# Shaping a nanobody against MelC1

We started with a nanobody of 125 residues, which sat with all three of its CDR loops against a helix and the neighbouring stretches of its target, the tyrosinase co-factor MelC1 from Streptosporangiaceae. Every structure and binding effect here was computed, and none was measured.

The target: MEAARSFESSVVAGPGGVMTEEAGVITGEVTVRTEVSGDRVTVRVQYLDADEWYQIDGSPLRPASGPGQDLHDQIVQAVRHGLPDGLAALRPTT

The starting nanobody: DVQLVESGGGLVNPGGSLRLSCAASGRYAGVFPIGWFRQAPGKEREFVVAISPGGRTEDAVSLEGRFTISRDNAKNTVYLQINSLRPEDTAVYYCASMGELGPDYVQLEEAYAYWGQGTLVTVSS

Here is the predicted structure of the unmutated complex.
Amino acid sequence: MEAARSFESSVVAGPGGVMTEEAGVITGEVTVRTEVSGDRVTVRVQYLDADEWYQIDGSPLRPASGPGQDLHDQIVQAVRHGLPDGLAALRPTT
Amino acid sequence: DVQLVESGGGLVNPGGSLRLSCAASGRYAGVFPIGWFRQAPGKEREFVVAISPGGRTEDAVSLEGRFTISRDNAKNTVYLQINSLRPEDTAVYYCASMGELGPDYVQLEEAYAYWGQGTLVTVSS
């Protein structure tokens, strides 16, 4: 039996939308799903009330320690700011 | 990039209170945990308290709950409320922000990528 945790939040994507693997940039109000399974974190996004899920560019992630809720909260805030370049934009540029 | 500017330091009497501010700016400011550290004369810099973007807080046990952190998301500003000030609280206080996804070791100084200039708090004897 696989132990997995899933977190979902709705948010309006910020300027530039969110880059996804399957659909390119999506915009507007979306649901963000963060799934923690073993040592992998998969981040998907769906237009609000739609059936289709798209993987945010840069997913999956290798998790740090911890339960995943803080990581999900970071990702949701990042989507609010806009992720036109996917999750890679959240690395320090220094 | 994240820029952090501390303010609110100064000279206070023992038993008093002080509120420090940390104004954050830059792309993705507010996405990562923010913490406060301090360095007293002759001592190593030490963790005080941190707040995650979801609002979860963690403080250093040795400080007996006298230090409270809060966040104003509309202003992108984090506050440190210091109560019941003692001479041993005299230190330069630094605000710091993490800079990438993943790290959640908020007490570890090395996890923080961006640092403010520091603000001096002096508690008279």
């Amino acid at each position: 039996m696989e132990a997995a945790r899933s977190f979902e939040s709705s948010v309006v994507a910020g300027p530039g939308g969110v880059m996804t693997e399957e659909a390119g940039v999506i915009t507007g109000e979306v649901t963000v799903r963060t799934e923690v399974s073993g040592d992998r974190v998969t981040v998907r996004v769906q237009y609000l009330d739609a059936d289709e899920w798209y993987q945010i560019d840069g997913s999956p992630l290798r998790p740090a320690s911890g339960p995943g809720q803080d990581l999900h909260d970071q990702i949701v805030q990042a989507v609010r700011h806009g992720l036109p370049d996917g999750l890679a934009a959240l690395r320090p540029t220094t | 990039d994240v820029q952090l500017v501390e303010s609110g330091g100064g000279l206070v009497n023992p038993g008093g209170s002080l509120r420090l501010s940390c104004a954050a700016s830059g792309r993705y400011a507010g996405v990562f945990p923010i913490g406060w550290f301090r360095q007293a004369p002759g001592k190593e810099r030490e963790f005080v308290v941190a707040i995650s973007p979801g609002g979860r807080t963690e403080d250093a046990v040795s400080l007996e709950g006298r230090f409270t952190i809060s966040r104003d998301n509309a202003k992108n500003t984090v506050y440190l409320q210091i109560n019941s000030l003692r001479p041993e609280d005299t230190a330069v206080y630094y605000c710091a922000s993490m800079g990438e996804l993943g790290p959640d070791y908020v007490q570890l100084e090395e996890a923080y990528a961006y640092w403010g200039q520091g603000t001096l708090v002096t508690v008279s004897s």

Numbering runs sequentially along each chain, without an antibody scheme. In CDR1, Tyr28 lay against target His81, Leu83, Ala89 and Leu90 and hydrogen-bonded to the Gly82 backbone. Val31 rested on the target helix, and Phe32 on target Leu90. In CDR2, Pro53 met target Gln74, while Arg56 formed a salt bridge with target Asp70. In CDR3, Glu100 touched target Pro92, Leu101 sat among target Leu71, Gln74 and Leu90, and Asp104 and Tyr105 hydrogen-bonded to target Ser65.

Each new design was made by mutating the best nanobody so far, which we will call the working design, and was compared with it.

## 1. L101F and A113D

Let us begin in CDR3. L101F enlarged the leucine lying against target Leu71, Gln74 and Leu90, while A113D charged a position with no lasting contact. Following these mutations, the target was predicted to be bound worse than by the working design. No reliable pose emerged. The ring may have been too bulky, though it was not tested alone.

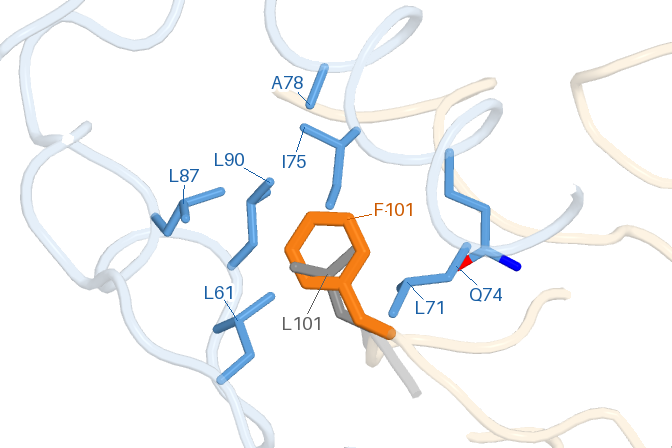
L101F near target Leu71, Gln74 and Leu90, with the old side chain gray, the new one orange and target residues blue. These views use one predicted model apiece and draw its polar contacts as dashes; the description keeps to bonds found in a majority of the models.

## 2. A29D

A29D put an acid where alanine had only grazed target His81. With the binder carrying it, predicted affinity fell steeply. The complex could not be placed with confidence, and so faint an original contact does not explain the loss.

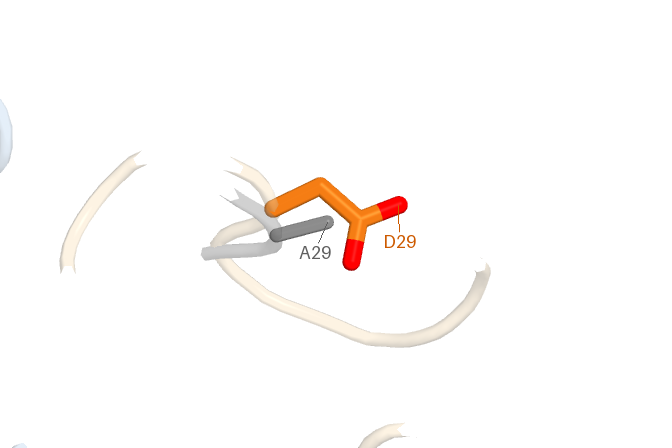
A29D, with no target residue close enough to draw.

## 3. G99S, L101P and D104N

Here Gly99 had brushed target Leu90, Leu101 had leaned on target Leu71, Gln74 and Leu90, and Asp104 had bonded to target Ser65. Judged against the working design, G99S, L101P and D104N conferred greatly diminished predicted binding. The pose became uncertain. Proline, which restricts the backbone and lacks leucine's reach, is one plausible cause.

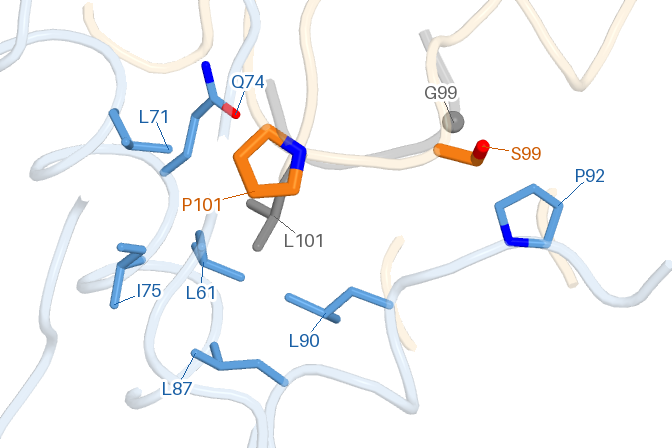
L101P and G99S near target Leu71, Gln74, Leu90 and Pro92.

## 4. P53K

Over in CDR2, P53K replaced the proline resting on target Gln74. Due to this mutation, the modelled interaction was undermined. There was no dependable pose to inspect, but a long, charged side chain may fit poorly against this stretch of helix.

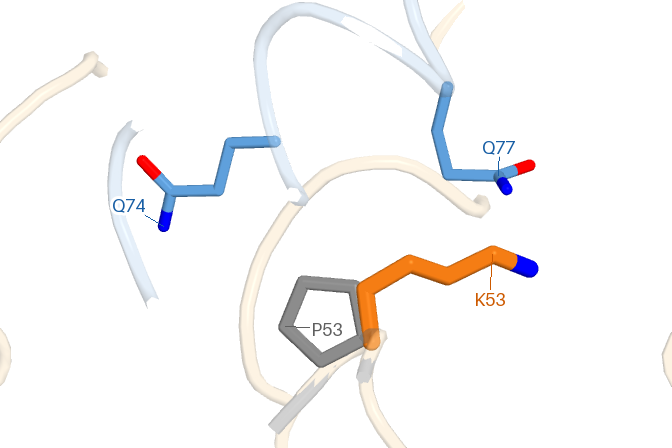
P53K beside target Gln74 and Gln77.

## 5. G54K

What about lysine one position along, where Gly54 had scarcely reached target Asp73? The prediction placed G54K about level with the working design, so it was not kept. Lys54 made a salt bridge with target Asp73 and CDR1 added contacts, but Pro53 left target Gln74. Gains and losses may have cancelled.

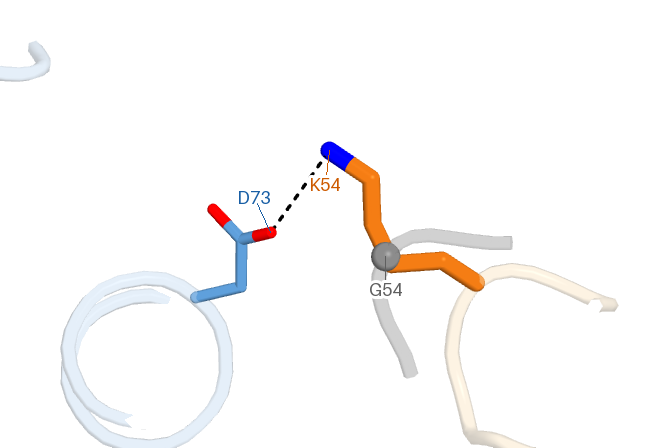
G54K beside target Asp73.

## 6. S52Y

S52Y put an aromatic ring where serine had just skimmed target Asp70. Following this mutation, the target was predicted to be bound better, and this became the working design. Tyr52 lay against Asp70, probably filling space that serine left open. The backbones of Val31 and Glu100 gained hydrogen bonds to target Gln74, while Leu101 traded target Leu71 for Leu61 and Asp104 lost its bond to target Ser65.

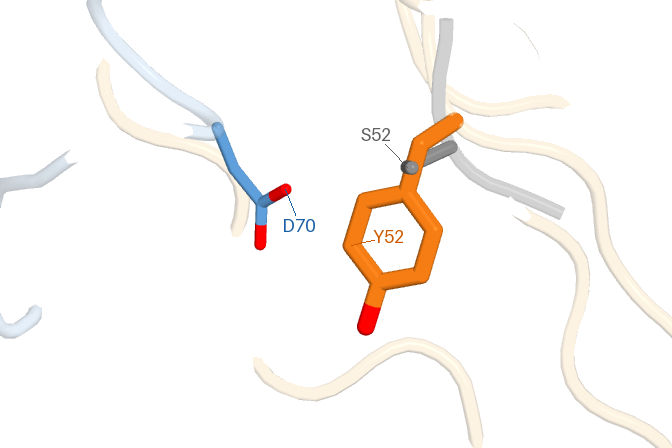
S52Y beside target Asp70.

## 7. P103A

Pro103 now nestled against target Asp70, Leu71 and Gln74, its backbone bonded to Ser65. With the binder carrying P103A, predicted affinity fell. Alanine held no lasting contact, and although Leu101 regained target Leu71, that apparently did not make up the difference.

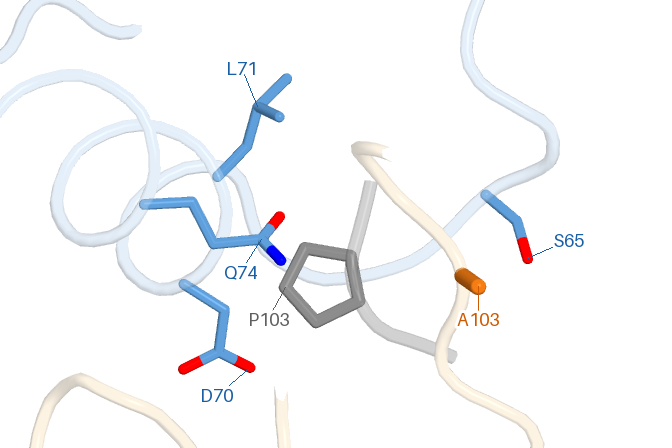
P103A near target Ser65, Asp70, Leu71 and Gln74.

## 8. G102S, P103R and D104G

That proline was next replaced along with Gly102, whose backbone bonded to target Gln74, and Asp104, which grazed target Ser65. Judged against the working design, G102S, P103R and D104G conferred diminished predicted binding. Arg103 stretched along the target loop, bonding to the backbones of Ala64 and Gly66, but binder Val31 and Glu100 lost their bonds to target Gln74. Gripping the loop may have loosened the hold on the helix.

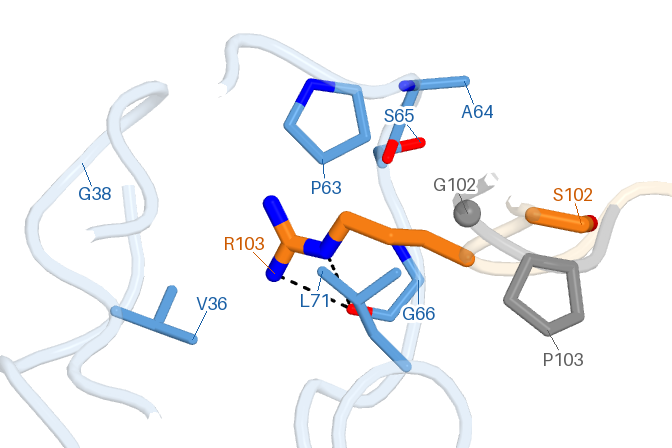
P103R and G102S near target Pro63, Ala64, Ser65, Gly66 and Leu71.

## 9. R27K, Y28F and P53R

Arg27 had bonded to the target backbone at Pro15 and His81, Tyr28 had done so at Gly82, and Pro53 had touched target Gln74. Due to R27K, Y28F and P53R, the modelled interaction was severely undermined. No trustworthy pose remained. Losing the tyrosine hydroxyl, losing arginine's hydrogen bonds and placing a long cation at position 53 could each have contributed.

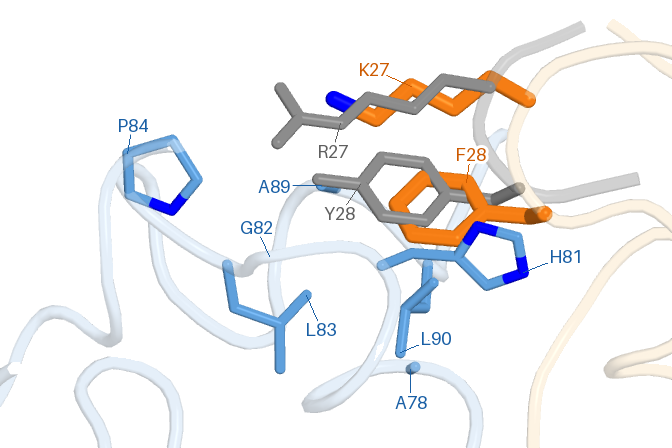
Y28F and R27K near target His81, Gly82, Leu83 and Pro84.

## 10. Y28S, L101I and D104Q

Y28S removed the ring lying on target His81, Leu83, Ala89 and Leu90. L101I reshaped the side chain meeting target Leu61, Gln74 and Leu90, and D104Q altered a faint contact with target Ser65. The prediction placed this design far below the working design. Its pose was unresolved, though the missing ring seems the likeliest cause.

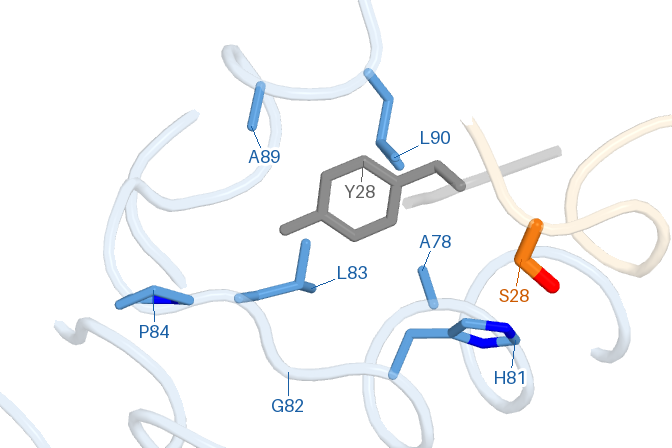
Y28S laid onto the earlier design's pose, near target His81, Leu83, Ala89 and Leu90.

## 11. P53V, G99L and P103S

Pro53 had rested on target Gln74, Gly99 had brushed target Leu90 and Pro92, and Pro103 had engaged target Ser65, Asp70, Leu71 and Gln74. Following P53V, G99L and P103S, the target was predicted to be bound better, and all three were carried forward.

Val53 spread across target Asp73, Gln74 and Gln77. Leu99 and Ser103 made only light contact, but Asp104 bonded to target Ser65 again and met Gly66. Compact valine on the helix and a resettled CDR3 may have outweighed the loss of Pro103, although we cannot divide the credit.

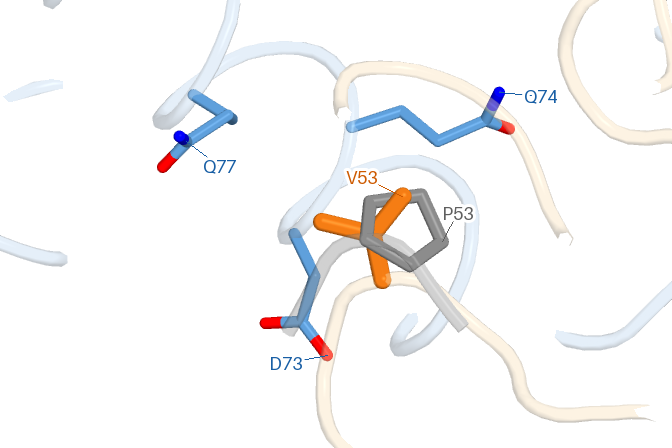
P53V beside target Asp73, Gln74 and Gln77.

## 12. R56K, L99N and E100Y

Arg56 had paired with target Asp70, while Leu99 had lightly touched target Leu90, and Glu100 target Ala64 and Gln74. With the binder carrying R56K, L99N and E100Y, predicted affinity fell. Lys56 kept the salt bridge and Tyr100 reached target Pro92 and Gln74, yet Asp104 stopped packing against target Gly66, and Tyr105 against target Ser65. A looser fit along that loop may explain it.

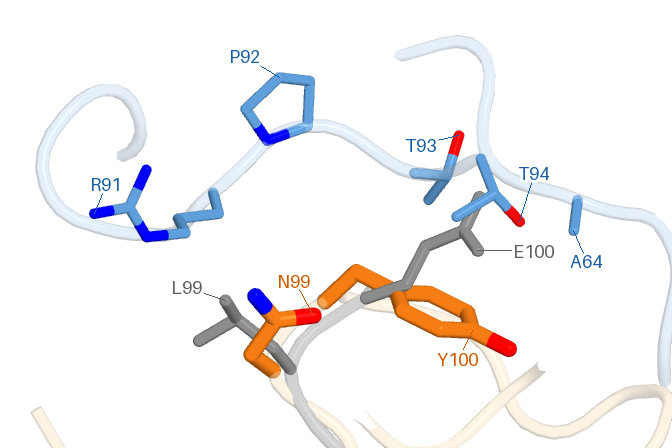
E100Y and L99N near target Ala64, Arg91 and Pro92.

## 13. L99T and E100D

L99T and E100D shortened those same two lightly engaged CDR3 residues. Judged against the working design, they conferred essentially no change in predicted binding and were not kept. Asp100 met target Ala64 and CDR3 gained backbone hydrogen bonds, perhaps offset by lost packing against target Leu71 and Gly66.

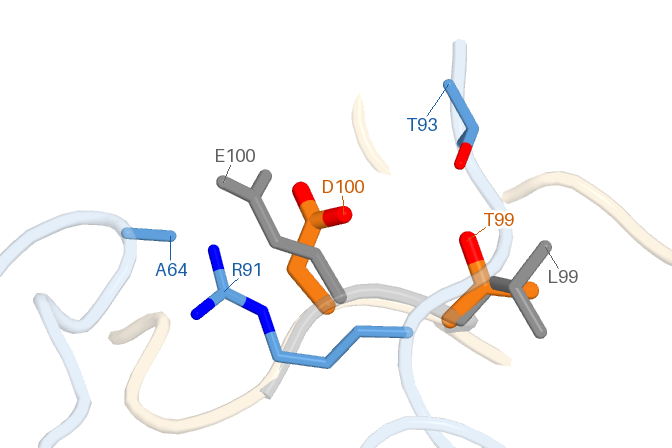
E100D and L99T near target Ala64, Arg91 and Thr93.

## 14. Y28D and F32I

Back in CDR1, Y28D swapped the ring on target His81, Leu83, Ala89 and Leu90 for an acid, and F32I changed a residue grazing target Gln74 and Leu90. Due to this pair, the modelled interaction was badly undermined. No convincing pose was found. A short, charged side chain probably suits that largely nonpolar patch poorly.

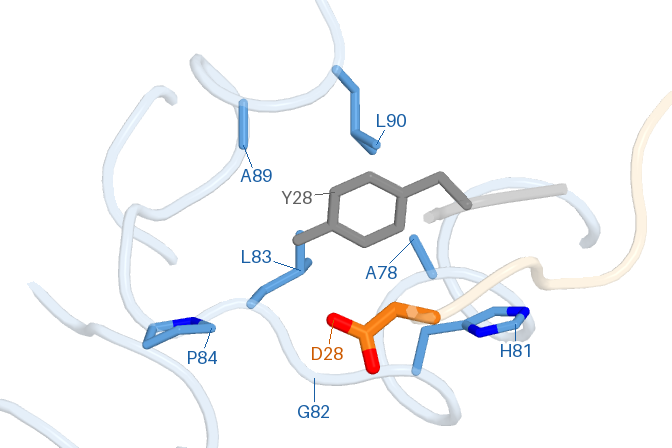
Y28D laid onto the earlier design's pose, near target His81, Leu83, Ala89 and Leu90.

## 15. I34T, G102F and D104S

Ile34 had no lasting target contact, the Gly102 backbone bonded to target Gln74, and Asp104 held target Ser65 and Gly66. The prediction placed I34T, G102F and D104S far below the working design. Phe102 reached target Pro63 and Leu71 but gave up the Gln74 bond, and Tyr28 lost target Gly82 and Leu83. The added bulk may have shifted the whole nanobody.

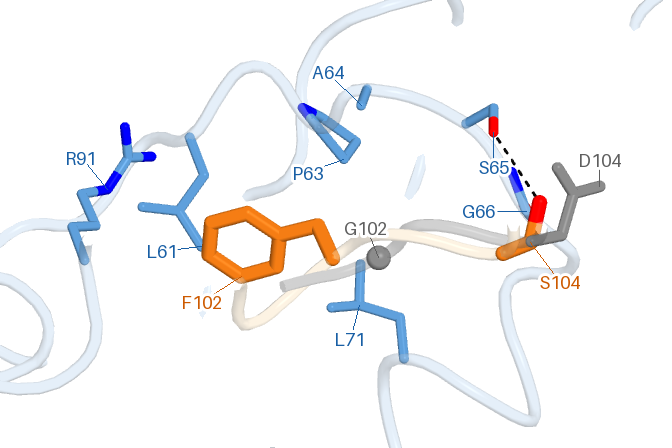
G102F and D104S near target Pro63, Ser65, Gly66 and Leu71.

## 16. M98L and A113D

Neither Met98 nor Ala113 in CDR3 had consistently touched the target. Following M98L and A113D, the target was predicted to be bound better, and both joined the working design. The new residues made no lasting contact either, and Leu101 even lost target Leu71 and Gln74. The contacts do not explain this gain.

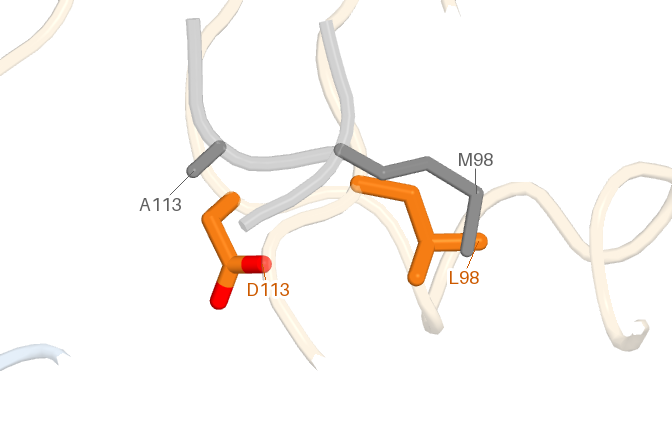
A113D and M98L, with no target residue close enough to draw.

## 17. V31H

Val31 had sat on target Gln74, Gln77 and Ala78, its backbone bonded to Gln74. With the binder carrying V31H, predicted affinity fell sharply. His31 kept that bond but lay against target Ala78, His81 and Leu90, while Tyr28 lost target His81, Gly82 and Leu83. The larger side chain appears to have crowded the tyrosine aside.

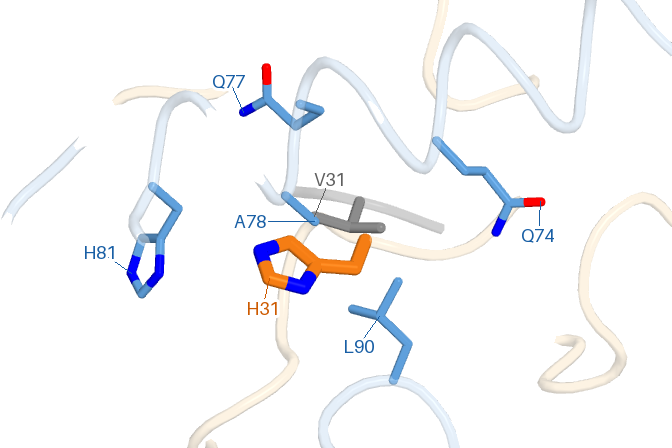
V31H near target Gln74, Gln77, Ala78, His81 and Leu90.

## 18. G102T and D104L

The Gly102 backbone had bonded to target Gly66 and Gln74, and Asp104 to target Ser65. Due to G102T and D104L, the modelled interaction was heavily undermined. Thr102 touched target Leu71 and Leu104 lay on target Ser65 and Gly66, but those hydrogen bonds were gone. Packing was apparently a poor substitute for them.

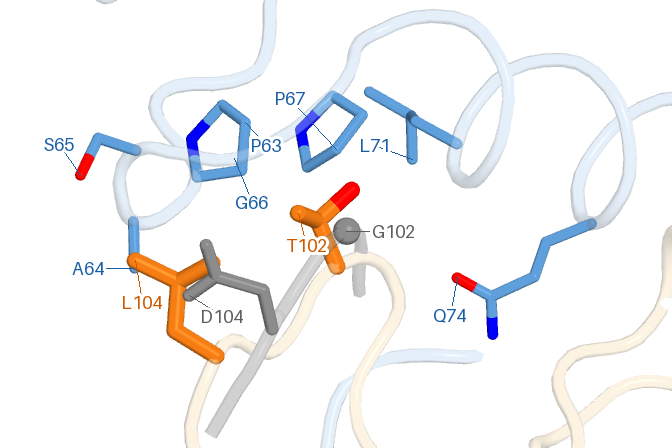
G102T and D104L near target Ser65, Gly66, Leu71 and Gln74.

## What this target wants from a binder

The best design overall was design 16, carrying S52Y, P53V, M98L, G99L, P103S and A113D. It had a confidently modelled interface and was predicted to bind far better than the start.

Its sequence: DVQLVESGGGLVNPGGSLRLSCAASGRYAGVFPIGWFRQAPGKEREFVVAIYVGGRTEDAVSLEGRFTISRDNAKNTVYLQINSLRPEDTAVYYCASLLELGSDYVQLEEAYDYWGQGTLVTVSS

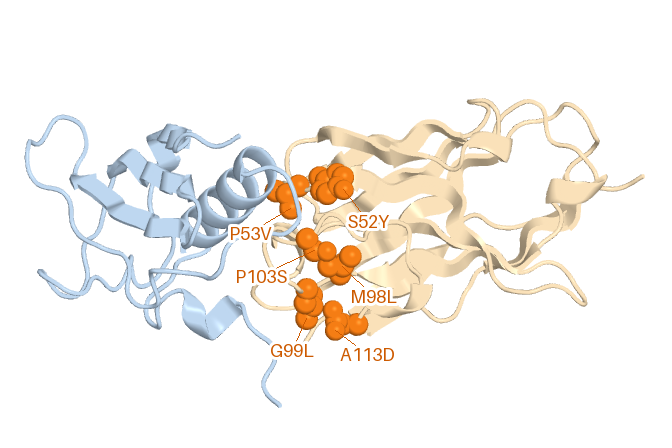
The final complex, with the target pale blue, the binder pale orange and side chains that differ from the start as orange spheres.

So what did the predictions favor? In CDR1, they favored tyrosine at 28, covering target His81, Leu83, Ala89 and Leu90 and bonding to Gly82, with a small valine at 31 leaving it room. In CDR2, they favored Tyr52 against target Asp70, alongside the Arg56 salt bridge, and compact Val53 on the helix.

In CDR3, the preferred design placed Leu99 on target Pro92 and Leu101 on target Leu90. It kept Gly102 for backbone bonds to target Gly66 and Gln74, with Asp104 and Tyr105 at target Ser65. These CDR3 preferences are less certain, because the mutations behind them came in groups.

The predictions argued against aspartate at binder position 29, histidine at 31 and long cations at 53. Designs that replaced Tyr28, Leu101 or Gly102 also all fared worse, though always alongside other mutations. Above all, the predictions favored adding contact along the target helix while leaving Tyr28 seated.